# Substitutions in a nanobody against a Phytophthora kernoviae SCP domain-containing protein

The target is an SCP domain-containing protein from Phytophthora kernoviae.

Target sequence: MVIGMRNLMALACAALLAGAQAQVVNFRQELLDAVNAERKAQSLDPFCLNELLMDAAQVQANDMAENNFIKSAGSDGSTPEKRAKAQGFDGALVTEVVGAGYRSAESIIAAWTKSASAKKAIFGKFTVMGPGYTFDKTRKFVHFWAVDFAQGECGNATSTGVGGSGSLDSDVT

Starting nanobody, numbered sequentially: QVQLQESGGGLVQAGGSLRLSCAVSGISVSIATMYWYRQAPGKQRELVAIIYRGGVTYYADSAKGRFTISRDNTKNTVYLQMDNLKPEDTAVYYCNALRLGQQYWGQGTQVTVSS

Predicted starting complex, target first:
Amino acid sequence: MVIGMRNLMALACAALLAGAQAQVVNFRQELLDAVNAERKAQSLDPFCLNELLMDAAQVQANDMAENNFIKSAGSDGSTPEKRAKAQGFDGALVTEVVGAGYRSAESIIAAWTKSASAKKAIFGKFTVMGPGYTFDKTRKFVHFWAVDFAQGECGNATSTGVGGSGSLDSDVT
Amino acid sequence: QVQLQESGGGLVQAGGSLRLSCAVSGISVSIATMYWYRQAPGKQRELVAIIYRGGVTYYADSAKGRFTISRDNTKNTVYLQMDNLKPEDTAVYYCNALRLGQQYWGQGTQVTVSS
Repeated sequence: MVIGMRNLMALACAALLAGAQAQVVNFRQELLDAVNAERKAQSLDPFCLNELLMDAAQVQANDMAENNFIKSAGSDGSTPEKRAKAQGFDGALVTEVVGAGYRSAESIIAAWTKSASAKKAIFGKFTVMGPGYTFDKTRKFVHFWAVDFAQGECGNATSTGVGGSGSLDSDVT
Repeated sequence: QVQLQESGGGLVQAGGSLRLSCAVSGISVSIATMYWYRQAPGKQRELVAIIYRGGVTYYADSAKGRFTISRDNTKNTVYLQMDNLKPEDTAVYYCNALRLGQQYWGQGTQVTVSS
């Protein structure tokens, strides 16, 4: 009785407690899995997450939301490569795709695989990616997405929380 | 757990200065991207300044030339030096840390600039 109530309230209520904290959607893992599924279908090696690219892309997602724009040039004139370098990234060929208005990783990836330019990044000769996402219901597009791709070092699963493999069984939480 | 606590706000006359502090625990400011935001009553929250992990800084146009973001890694603290304050700088100022794609907010400190 107490275990069932506490477990249900911990899973249903406590995982739902304090508003939307039932589970922070792990958009990073969802984006990585979706991109790697597309790459596997093309017989390409999978990407792994890079922490510095994640934070570089997150700065861009925040900028786009705060200043109501959708492009890779930052409001400060920065480029994706400059933002990655500002985070300390020392790899090469930093490329970024951006988007807005899509409510989920699945929907933004579906749109990007139909875009000639975004498709080149998703199927490009890179090794790492860093996703960023900003939700702000007070902004024009509400959902803002930026993903950086580059050649760089893949960390092991324990360093980023992502296996770097194509395994879809790596769950969040 | 990550906690951010702002301090140093208060009432100041136009033309005056304040230094805000953001004491951080649970993460090192040296490996995070640190922001200052502000929000005036009835307005949307707006960016004031960024200091990136690598030390590069950025300022919103409203802050350029008057505000300076800095950090002290040994005290794990981020600062916003605000000079030549104007009544339109009146707002709650929030510190924010970005680390591993996660953002953490402080509770804010009130700055009031009287004319």

All structures and binding effects here are computed estimates that have not been tested by experiment.

1. What do T33W and Q102F do to the starting nanobody? Prediction: Affinity is much lower. Binder Thr33 originally hydrogen-bonds to target Gln87, while binder Gln102 only grazes target Arg28. The variant has no reliable docked position. Tryptophan may crowd a small polar site, but the two effects cannot be separated.

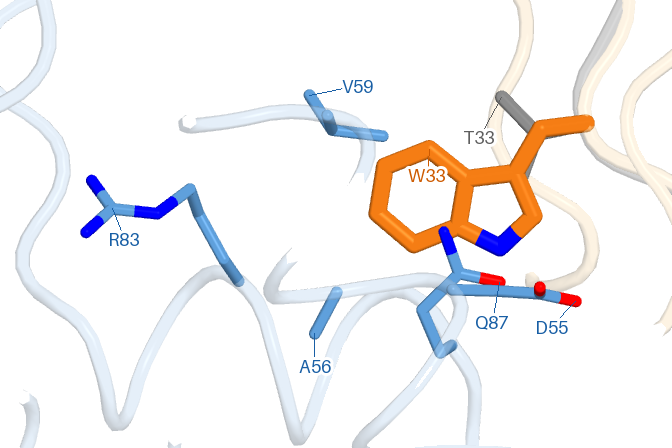
T33W overlaid on the earlier pose near target Asp55, Val59 and Gln87, with the old side chain gray, the new one orange and target residues blue. These views use one predicted model apiece and draw its polar contacts as dashes; the discussion ignores those that don't recur across predictions.

2. How does L98Y fare? Prediction: Affinity falls far below the baseline. Binder Leu98 rests against target Asp55 and Gln58, and with tyrosine no dependable complex emerges. The larger, rigid ring may not fit against this helix.

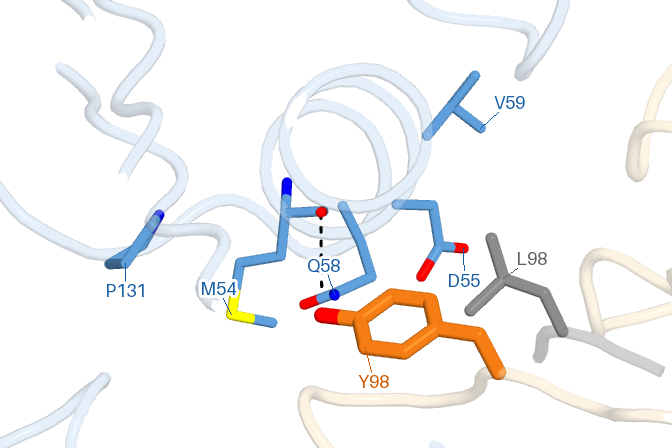
L98Y beside target Met54, Asp55, Gln58 and Val59.

3. What follows from Y58R in CDR2? Prediction: Affinity is higher, and this variant becomes the baseline. Binder Tyr58 simply lies against target Asp76. Arginine keeps that contact, forms salt bridges with target Asp63 and Asp76, and hydrogen-bonds to Ser75. Its positive charge probably suits this acidic patch.

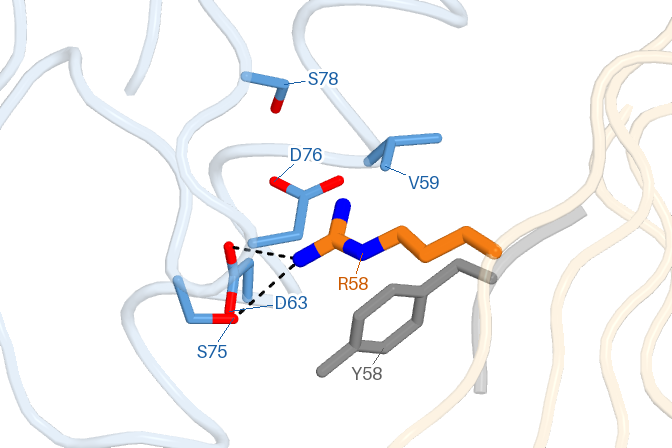
Y58R with target Asp63, Ser75 and Asp76.

4. What if I31S and L100G are added? Prediction: The pair gives higher affinity, and both join Y58R in the baseline. Binder position 31 makes no lasting contact either way. In CDR3, Gly100 trades leucine's packing against target Glu51 for a backbone hydrogen bond, keeping the one to Asp55. Binder Arg53 also gains a salt bridge to target Asp55. The loops may settle better against these acids, though neither substitution can be credited alone.

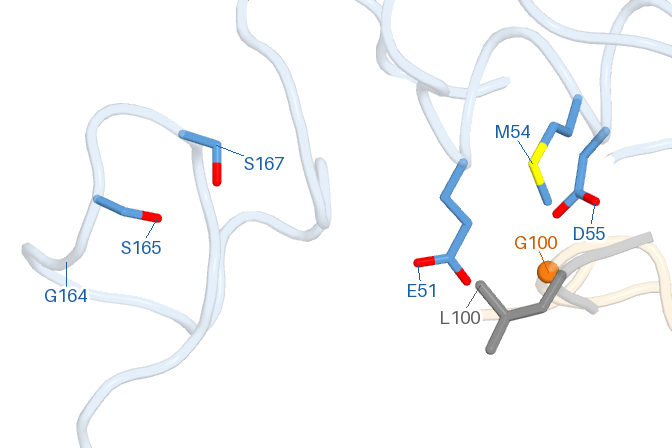
L100G near target Glu51, Met54 and Asp55.

5. How do R53Y and G100V act together? Prediction: Affinity is far lower. In the baseline, binder Arg53 pairs with target Glu51 and Asp55 and leans on Leu52 and Gln87, while the binder's Gly100 backbone bonds to the same acids. The variant cannot be placed with confidence, leaving the cause unresolved.

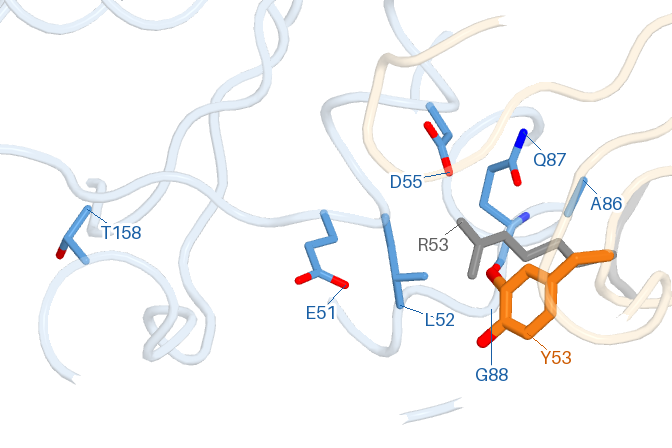
R53Y among target Glu51, Leu52, Asp55 and Gln87.

6. What does Y52W do in CDR2? Prediction: It lowers affinity sharply. Tryptophan retains tyrosine's packing against target Val59 and Ala86 and adds Arg83, but binder Arg53 and Gly100 lose their bonds to target Glu51. The bulkier ring may shift the binder, although these contacts alone do not explain so large a drop.

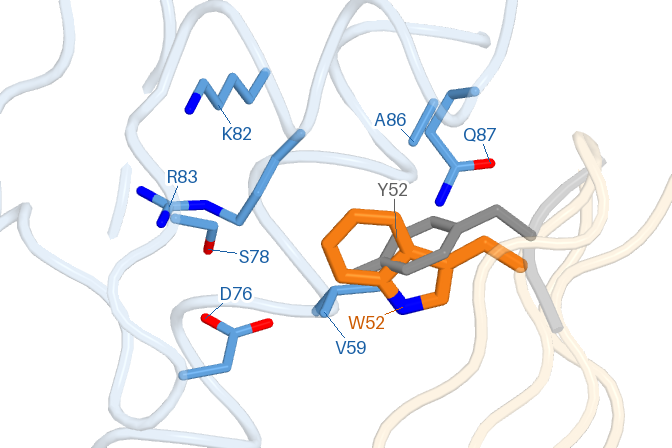
Y52W beside target Val59, Arg83 and Ala86.

7. What is the effect of R53Q? Prediction: Affinity is about the same, so the baseline stays. Glutamine gives up the salt bridges to target Glu51 and Asp55, but hydrogen-bonds to Asp55 and Gln87 and still rests against Gln87. Binder Gln44 and Arg45 lose some contacts with target Thr138 and Arg139. A long, neutral polar side chain appears sufficient here.

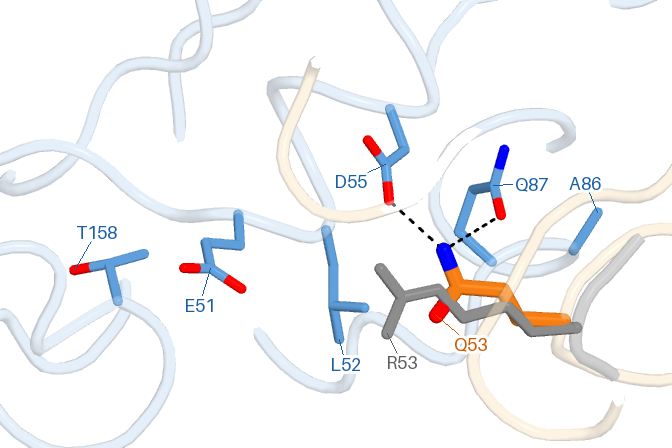
R53Q near target Glu51, Asp55 and Gln87.

8. And R53T? Prediction: Much lower affinity results. Threonine hydrogen-bonds to the backbone of target Ala86 and Gln87, but arginine's salt bridges and packing disappear, as does the bond from binder Gly100 to target Glu51. A short, branched side chain probably cannot lie along target Gln87 as arginine and glutamine do.

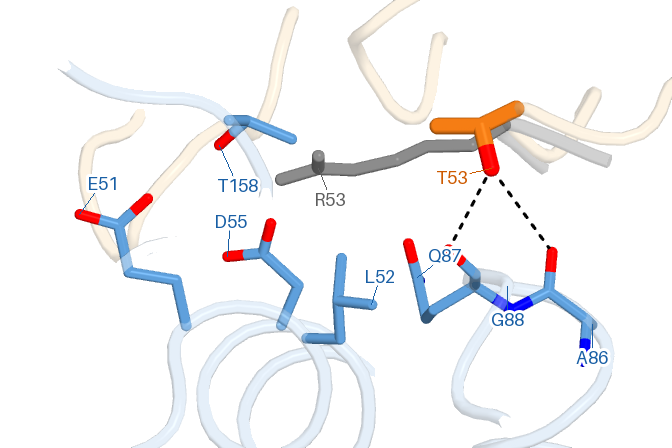
R53T with target Glu51, Asp55, Ala86 and Gln87.

9. What happens with Y52N and G100D? Prediction: This variant has far lower affinity. No convincing bound arrangement is found. Asparagine removes the ring that covers target Val59 and Ala86, while aspartate puts negative charge where glycine approaches target Glu51 and Asp55. Lost packing, repulsion or both could be responsible.

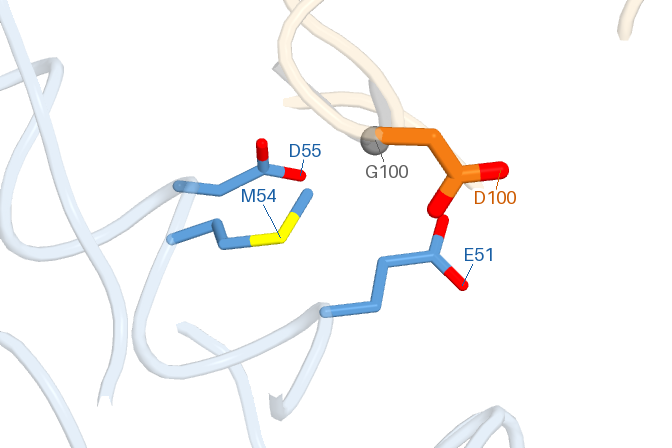
G100D overlaid on the earlier pose beside target Glu51, Met54 and Asp55.

10. Where do Y35R and G100I leave the design? Prediction: Affinity is essentially unchanged, and neither is kept. Binder Arg35 preserves tyrosine's hydrogen bond to target Asn62. Binder Ile100 replaces glycine's bond to target Glu51 with packing and keeps the backbone bond to Asp55. These may be even trades, despite fewer framework contacts with target Thr138 and Arg139.

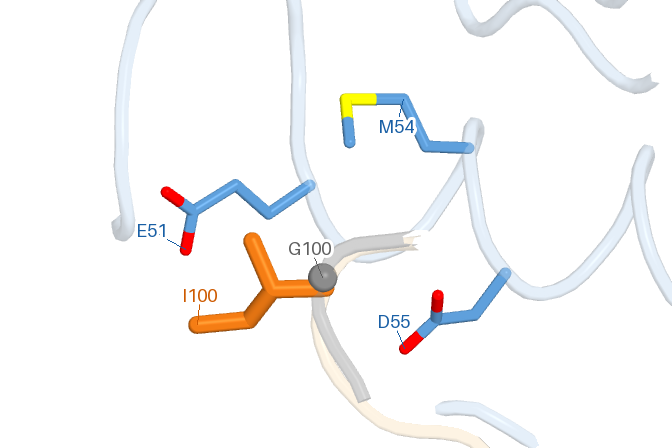
G100I next to target Glu51, Met54 and Asp55.

11. How does I50R combine with R58I? Prediction: Affinity roughly matches the baseline, which is retained. Binder Ile58 still touches target Asp76 but lacks arginine's salt bridges and hydrogen bond. Binder position 50, formerly just brushing target Val59, now packs against it and forms a salt bridge with Asp76. The relocated charge plausibly compensates.

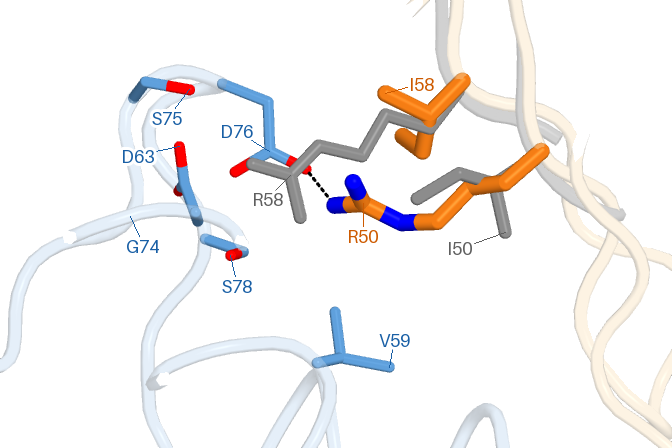
R58I and I50R with target Val59, Asp63, Ser75 and Asp76.

12. What comes of V56N with G100Y? Prediction: There is little change in affinity, and neither carries forward. Binder position 56 only skims target Ala86 before and after. Binder Tyr100 keeps the backbone bond to target Asp55 and lies against Glu51, perhaps offsetting that acid's lost bonds to binder positions 53 and 100.

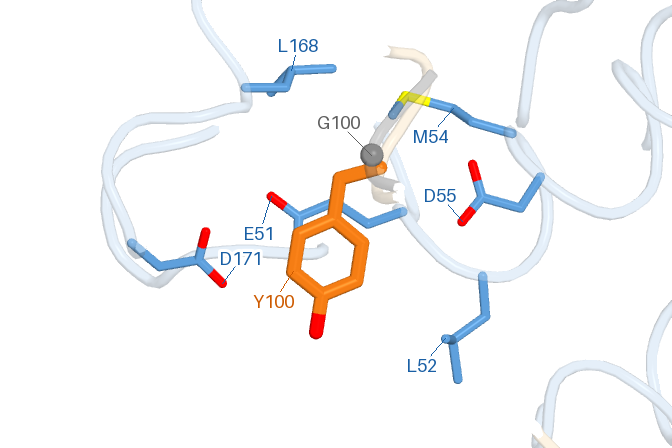
G100Y near target Glu51, Asp55 and Leu168.

13. What about R53Y with R99H? Prediction: Affinity is lower by a wide margin. Binder Arg99 has only glancing contact with target Glu51 and Asp55, whereas binder Arg53 forms salt bridges to both. The variant yields no trustworthy pose. R53Y, shared with variant 5, is the likelier cause, but neither variant isolates it.

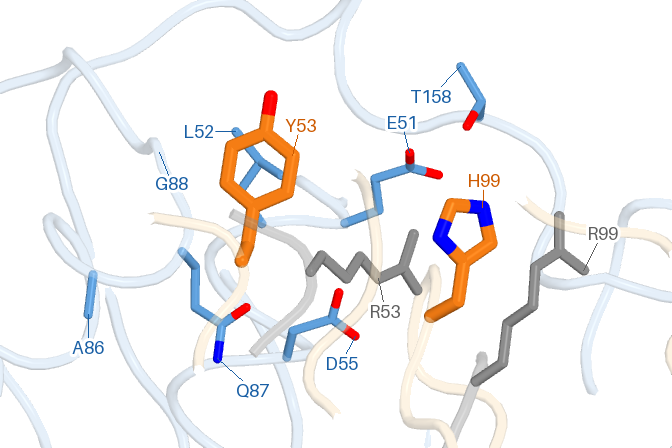
R53Y and R99H with target Glu51, Leu52, Asp55 and Gln87.

14. What does G100Y do alone? Prediction: Affinity stays about level, and Gly100 remains. Tyrosine keeps the backbone bond to target Asp55, contacts Glu51 and Leu168, and hydrogen-bonds to Asp169. Target Glu51 again loses its bonds to binder positions 53 and 100, so gains and losses seem to cancel.

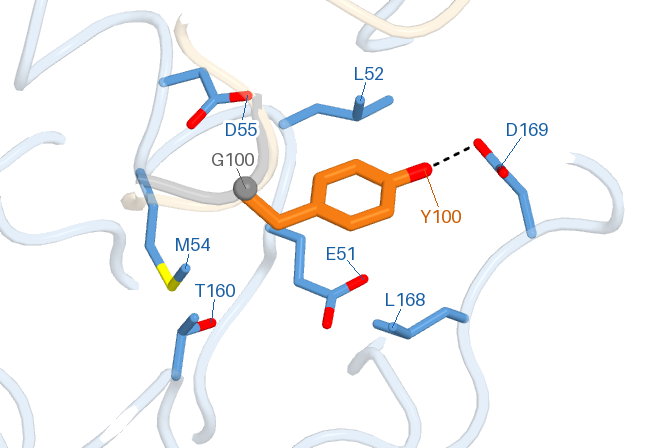
G100Y among target Glu51, Asp55, Leu168 and Asp169.

15. How does the binder respond to Y35W in CDR1? Prediction: Its affinity is much lower. Tryptophan meets target Val59 but loses tyrosine's hydrogen bond to Asn62, and binder Arg45 loses its backbone bond to target Arg139. Variant 10 tolerates that second loss, which points to the Asn62 bond or the ring's bulk as the cause.

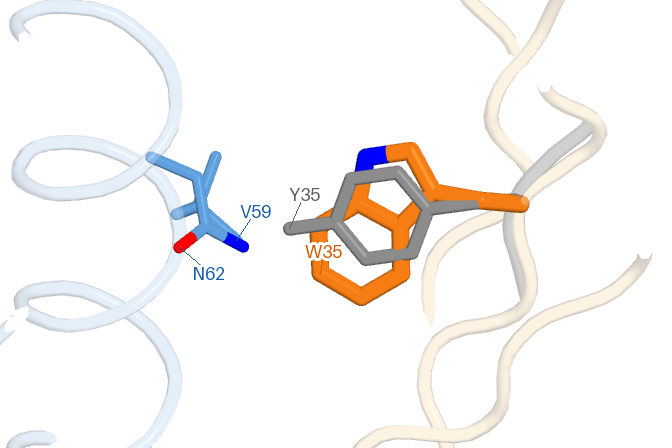
Y35W beside target Val59 and Asn62.

16. What results from R99I and G100S? Prediction: Affinity is comparable, leaving the baseline in place. Binder position 99 remains marginal. Binder Ser100 touches and hydrogen-bonds to target Glu51 while keeping glycine's backbone bond to Asp55. Binder Arg53 loses both salt bridges, again suggesting that they are dispensable.

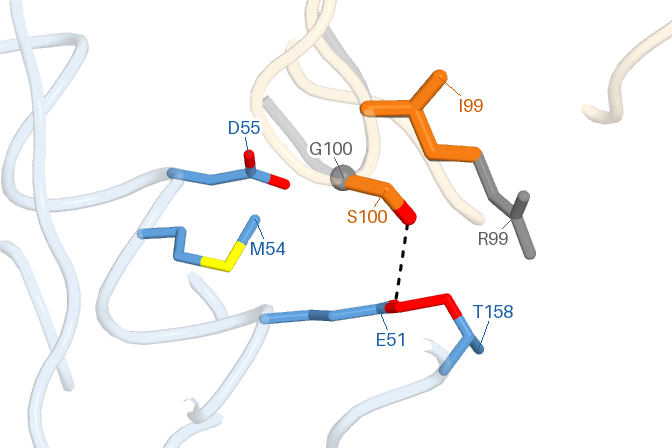
G100S and R99I near target Glu51, Met54 and Asp55.

17. What does T33Q change in CDR1? Prediction: Affinity ends up far lower. Binder Thr33 hydrogen-bonds to target Gln87, whereas the variant has no well-defined binding position. Glutamine can also form hydrogen bonds, so threonine's compact shape probably matters.

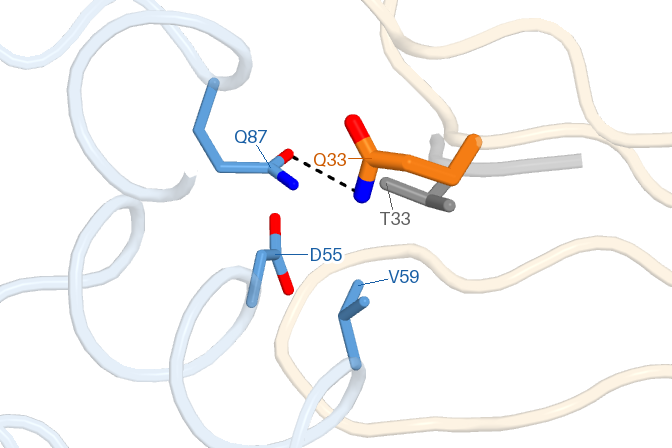
T33Q with target Asp55, Val59 and Gln87.

The best design overall is variant 4, which carries I31S, Y58R and L100G and has higher predicted affinity than the start, with a confidently modeled interface.

Final sequence: QVQLQESGGGLVQAGGSLRLSCAVSGISVSSATMYWYRQAPGKQRELVAIIYRGGVTRYADSAKGRFTISRDNTKNTVYLQMDNLKPEDTAVYYCNALRGGQQYWGQGTQVTVSS

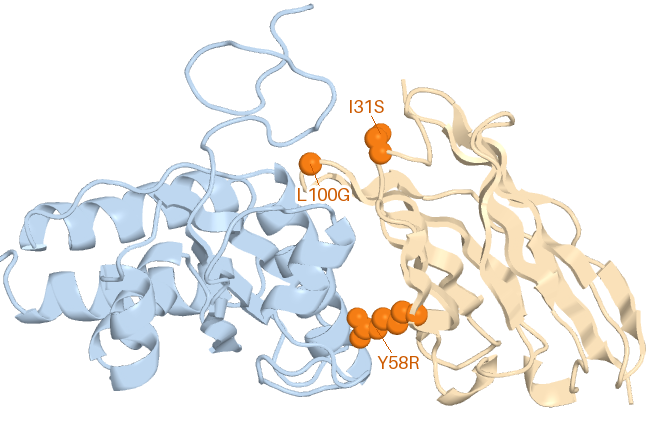
The final complex, with the target pale blue, the binder pale orange and the side chains changed by I31S, Y58R and L100G as orange spheres.

The predictions favor positive charge facing the target's acidic patch around Asp76, supplied by binder Arg58 or, apparently, Arg50. Along the target's helices, they favor a compact Thr33 at target Gln87, a hydrogen-bonding side chain at binder position 35 for target Asn62, binder Tyr52 against target Val59 and Ala86, and binder Leu98 against target Asp55 and Gln58. Binder position 53 suits a long polar residue, either arginine or glutamine. Binder position 100 is more permissive, with glycine, serine, isoleucine and tyrosine all preserving its backbone bond to target Asp55.

In the binder, the predictions argue against larger residues at 33, 52 and 98, tryptophan at 35 and threonine at 53. Tyrosine at 53, asparagine at 52 and aspartate at 100 also look risky, although that evidence comes only from paired substitutions.